# A helical minibinder against a Paraburkholderia MarR-type protein

Target, an HTH marR-type domain-containing protein from Paraburkholderia: MPDCELAHRQGTNTYRSEESVAYRMNQVRILLCDAVDAKLSAYGLSALQWGVLKALFDGRARTPSELYRILLSDSGAMTRQLDFLERRGFLRRVRNELDRRSVYLVLTDSGRTTICETVPLIVETNDRQLRGFTQDEVETLKLCMDRMIANLG

Starting minibinder, 76 residues: SEEEENARAELLIRQLLEVAEEYADTPERKEIVRELRKEFEEAAAIEDPEEKRKRLESVKNKLVAFVYKVYEENNQ

The site was a mostly helical surface of the target, formed by residues from Ala38 to Tyr43 and from Ile115 to Asp127. Helix 1 of the binder ran from target Ala42 and Tyr43 past Leu121 to Glu124 and Asp127, while helix 3 lay along target Cys116 to Val123.

All structures and binding effects described here were computed, and none was measured. Each candidate was compared with the parent sequence, meaning the best design up to that point.

## Target Ala42 and the surface around Pro120

The first candidate, R8M, left predicted binding about the same and was not kept. Binder Arg8, on helix 1, only grazed target Ala42, and methionine did likewise, so the positive charge seemed to contribute little.

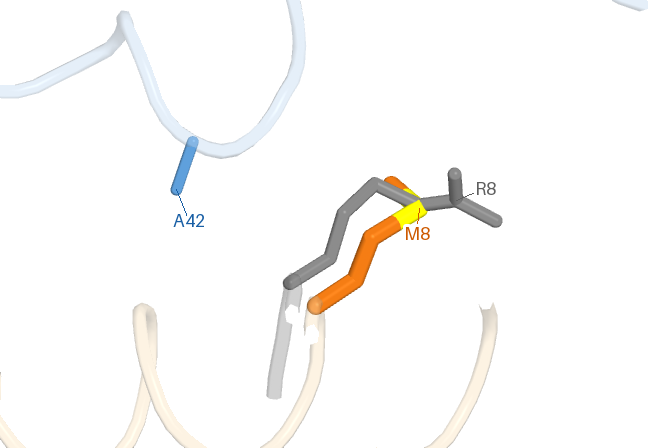
R8M beside target Ala42, with the old side chain in gray, the new one in orange and target residues in blue. These views use one predicted model apiece and draw its polar contacts as dashes; only those that persist from model to model count as bonds in the text.

V67W came out far ahead in the prediction and became the parent sequence. Valine at this helix 3 position had reached only target Pro120, whereas tryptophan also covered Val119 and Val123. The broad indole probably buried more of this nonpolar patch. Binder Val19 also gained contact with target Pro120, while binder Tyr71 lost its contact and backbone hydrogen bond with that proline.

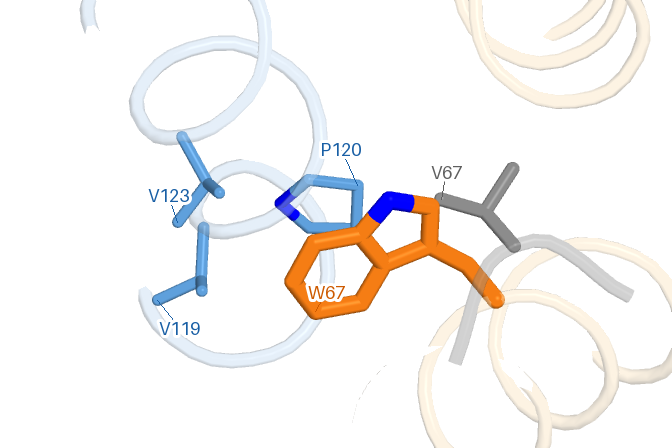
V67W with target Val119, Pro120 and Val123.

V19A was strongly disfavored by the calculation. Binder Val19, on helix 1, had sat against target Pro120, Leu121 and Glu124. The alanine variant could not be placed reliably on the target, so its contacts were unknown, but losing two methyl groups plausibly left a gap in the interface.

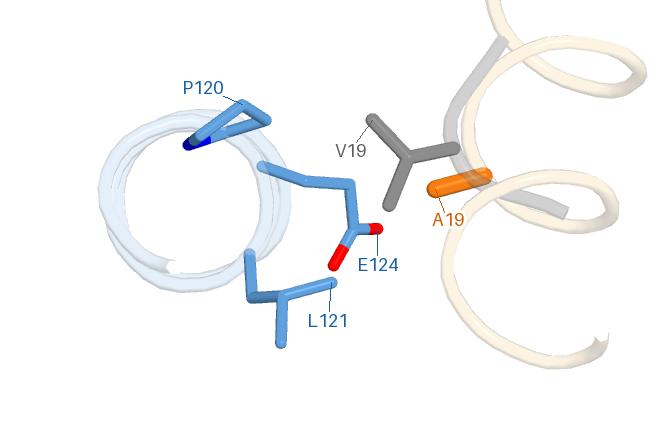
V19A laid onto the parent's pose, with target Pro120, Leu121 and Glu124.

With W67M, predicted binding was weaker. Methionine kept target Pro120 but gave up Val119 and Val123, suggesting that a slender chain could not replace the ring's surface. A new salt bridge between binder Glu22 and target Arg131 was not enough to rescue the candidate.

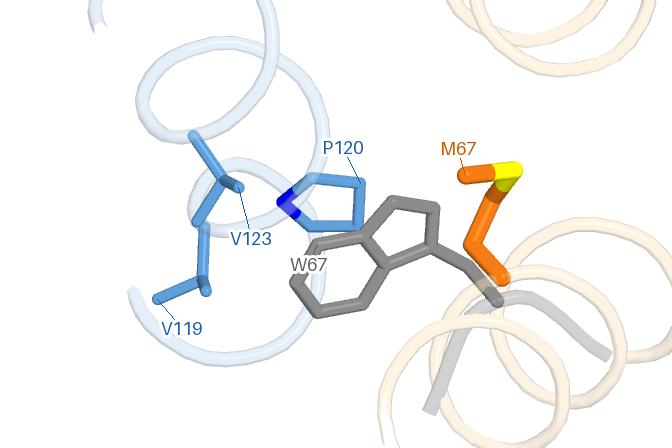
W67M with target Val119, Pro120 and Val123.

Y68K came out behind in the prediction. Binder Tyr68 had rested against target Cys116 and Val119 and donated a hydrogen bond to the Cys116 backbone. Lysine merely brushed Cys116. Because the ring and hydroxyl were removed together, this candidate could not show which mattered.

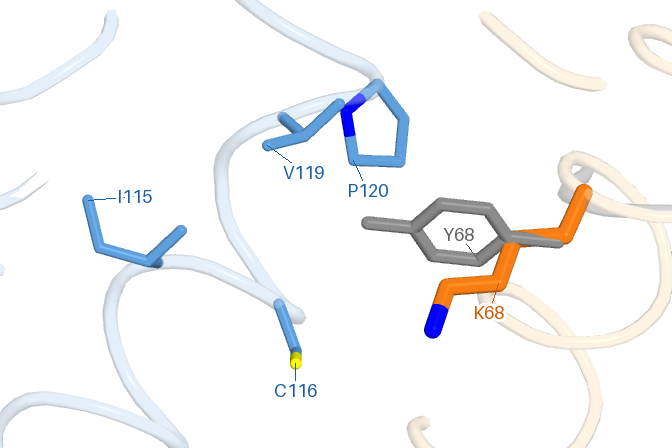
Y68K with target Ile115, Cys116, Val119 and Pro120.

W67H was predicted to impair binding severely. Histidine met only target Pro120, and binder Val19 lost its own contact with that residue. Aromatic character alone appeared insufficient, with the smaller, more polar imidazole leaving both target valines out of reach.

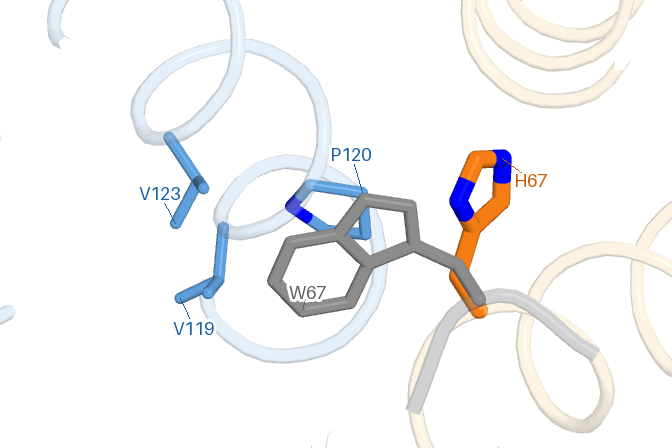
W67H with target Val119, Pro120 and Val123.

## Along helix 1 and out to helix 2

L12I was predicted to improve binding, and the parent sequence now carried V67W+L12I. Binder Leu12 had contacted target Tyr43, while isoleucine touched both Tyr43 and Ala42. Branching closer to the backbone may have suited this surface better. That inference was tentative, since binder Leu11, Gln15 and Leu16 lost contact with target Ala42, Leu121 and Pro120, respectively.

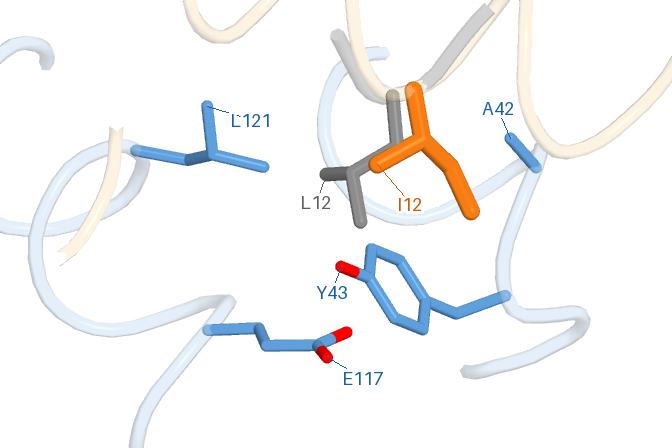
L12I with target Ala42, Tyr43, Glu117 and Leu121.

V19A, tried on this new parent, again fell far behind in the prediction. This time the complex could be modelled: alanine retained target Glu124 but no longer reached Pro120 or Leu121. Binder Tyr23 also lost its contacts with target Glu124 and Asp127, and binder Tyr68 no longer pressed against Cys116. The valine therefore seemed to help seat the surrounding residues as well as fill space.

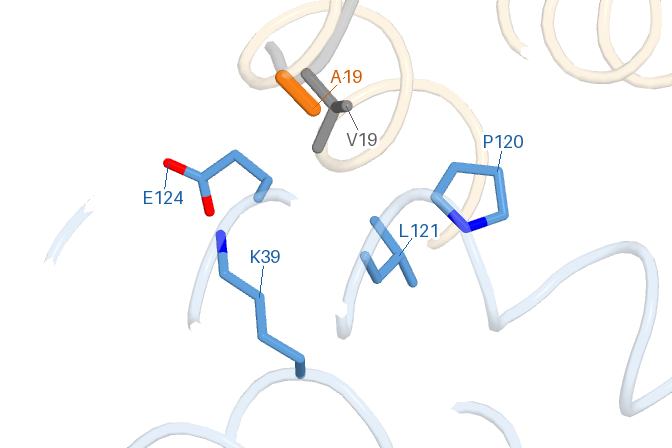
V19A with target Lys39, Pro120, Leu121 and Glu124.

E42A made no appreciable difference to the calculation and was set aside. This binder position lay on helix 2, where neither glutamate nor alanine made any lasting contact with the target.

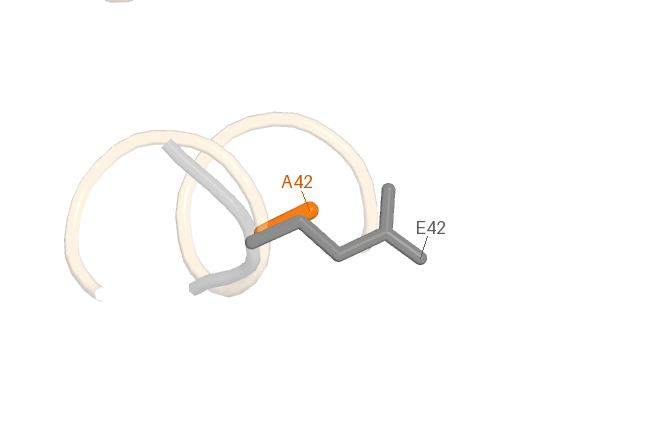
E42A, with no target residue near enough to be drawn.

The calculation disfavored R8Y. Arginine and tyrosine both leaned against target Ala42, so the contacts did not explain the loss. Given the earlier neutral result with methionine, the position may have tolerated a flexible chain more readily than a rigid ring.

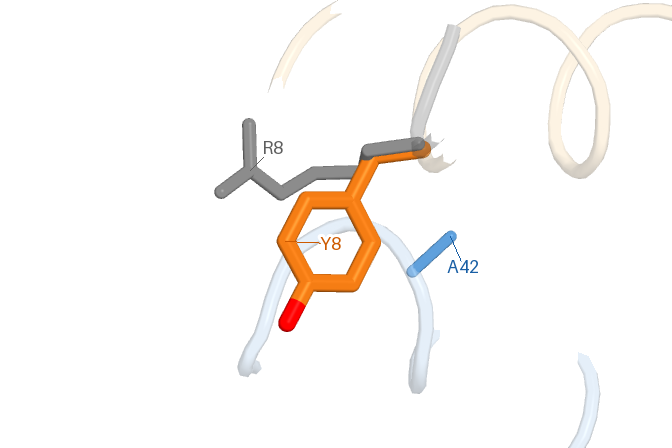
R8Y beside target Ala42.

Predicted binding weakened with Y23H. Binder Tyr23 had lain against target Glu124 and formed a hydrogen bond with Asp127, but histidine held no persistent contact. It was probably too short to reach the carboxylate as the tyrosine hydroxyl had. One helical turn away, binder Val19 also lost target Pro120 and Leu121.

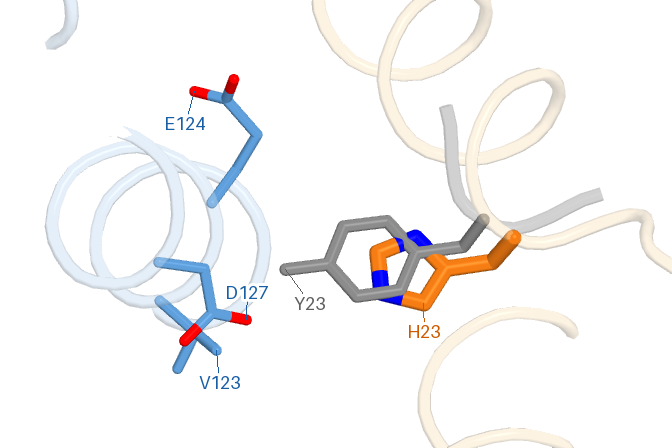
Y23H with target Val123, Glu124 and Asp127.

## Across the face of helices 1 and 3

V64L came out level in the prediction, and the parent sequence was retained. Both side chains at this helix 3 position contacted target Glu117. Binder Gln15 and Leu16 regained target Leu121 and Pro120, and binder Glu57 was no longer close to the like charge of Glu117, yet these shifts brought no net benefit.

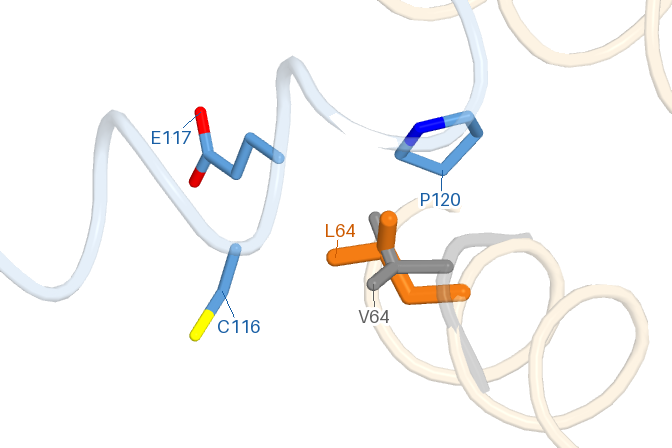
V64L with target Cys116, Glu117 and Pro120.

Q15L also left predicted binding essentially unchanged and was not carried forward. Binder Gln15 had donated a hydrogen bond to the backbone of target Lys39. Leucine instead made glancing contact with Lys39, Ala42 and Leu121. Either the hydrogen bond was worth little, or the light nonpolar contacts offset its loss.

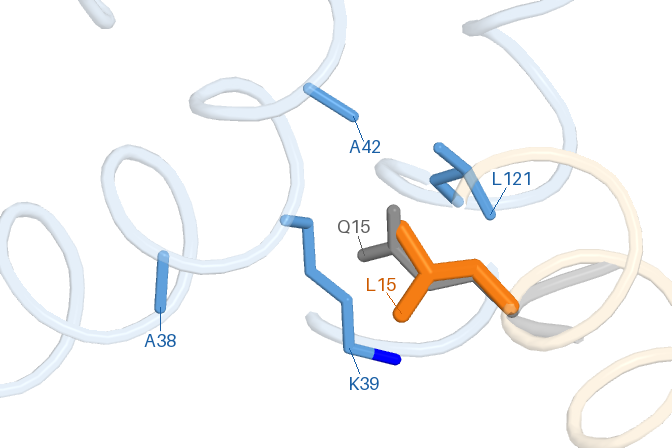
Q15L with target Ala38, Lys39, Ala42 and Leu121.

For W67L, predicted binding was much weaker. Like valine, methionine and histidine, leucine reached target Pro120 but neither Val119 nor Val123. Binder Val19 again lost Pro120, and binder Gln15 lost its hydrogen bond to target Lys39. Hydrophobicity seemed inadequate without tryptophan's breadth, although the contacts at position 67 did not explain why methionine had suffered less.

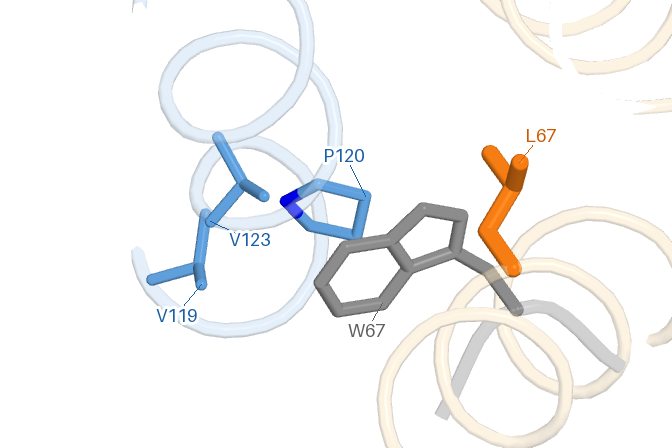
W67L with target Val119, Pro120 and Val123.

I12W landed far behind in the prediction. Binder Ile12 had fitted against target Ala42 and Tyr43, but with tryptophan no dependable binding arrangement emerged. A position that accepted leucine and preferred isoleucine probably had too little room for an indole.

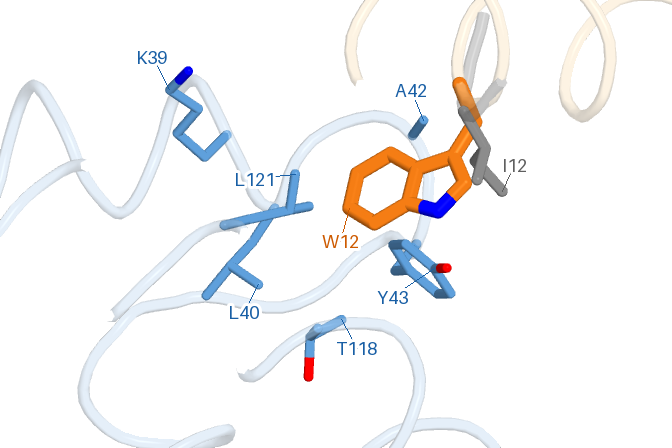
I12W laid onto the parent's pose, with target Lys39, Leu40, Ala42, Tyr43, Thr118 and Leu121.

V19E was heavily disfavored by the calculation, which could not settle on a trustworthy complex. In the parent's arrangement, the mutation would have put a carboxylate against nonpolar target Pro120 and Leu121 and beside acidic Glu124. Together with the alanine results, this suggested that the position needed both sufficient bulk and nonpolar character.

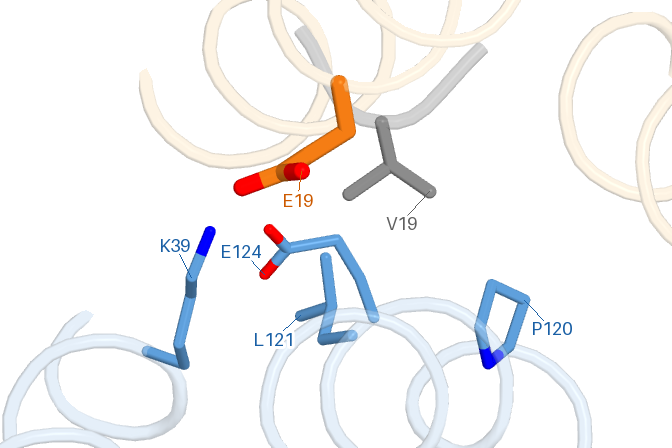
V19E laid onto the parent's pose, with target Lys39, Pro120, Leu121 and Glu124.

Y68F was about even with the parent sequence in the prediction and was not adopted. Phenylalanine lost the contact and backbone hydrogen bond with target Cys116, but kept the ring against Val119 and Pro120. Read alongside Y68K, this implied that the ring mattered more than the hydroxyl.

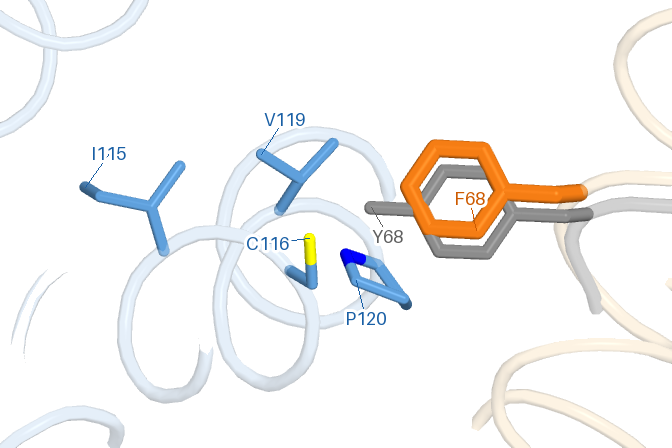
Y68F with target Ile115, Cys116, Val119 and Pro120.

## The whole interface

The best design carried V67W+L12I. It came out far ahead of the starting minibinder in the prediction, and its interface was modelled with confidence.

Final sequence: SEEEENARAELIIRQLLEVAEEYADTPERKEIVRELRKEFEEAAAIEDPEEKRKRLESVKNKLVAFWYKVYEENNQ

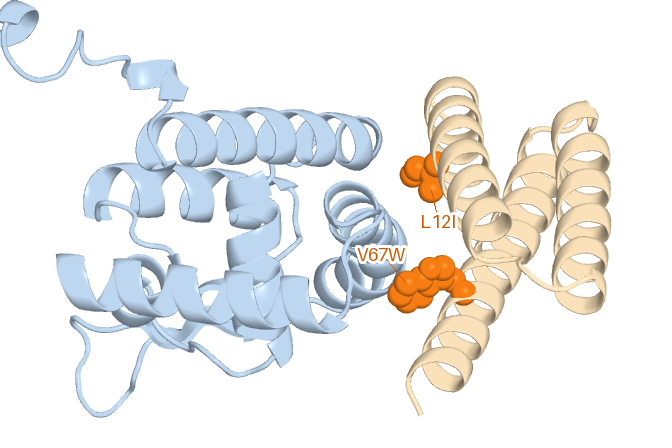
The final complex, with the target in pale blue, the binder in pale orange and the mutated side chains Ile12 and Trp67 as orange spheres.

The predictions favored a binder that covered the target's nonpolar surface around Pro120 from both helices. On helix 3, that meant tryptophan at position 67, spanning target Val119, Pro120 and Val123, with either tyrosine or phenylalanine at 68. On helix 1, they favored valine at 19 against target Pro120 and Leu121, isoleucine at 12 against Ala42 and Tyr43, and tyrosine at 23 reaching Glu124 and Asp127.

Binder positions 15, 42 and 64 tolerated the one substitution tried at each, and position 8 tolerated methionine. The modelled salt bridges, binder Lys60 to target Glu117 and binder Glu22 to target Arg131, were never tested by mutation. The predictions argued against smaller side chains at binder position 67, alanine or a negative charge at 19, a bulky indole at 12, histidine at 23, lysine at 68 and tyrosine at 8.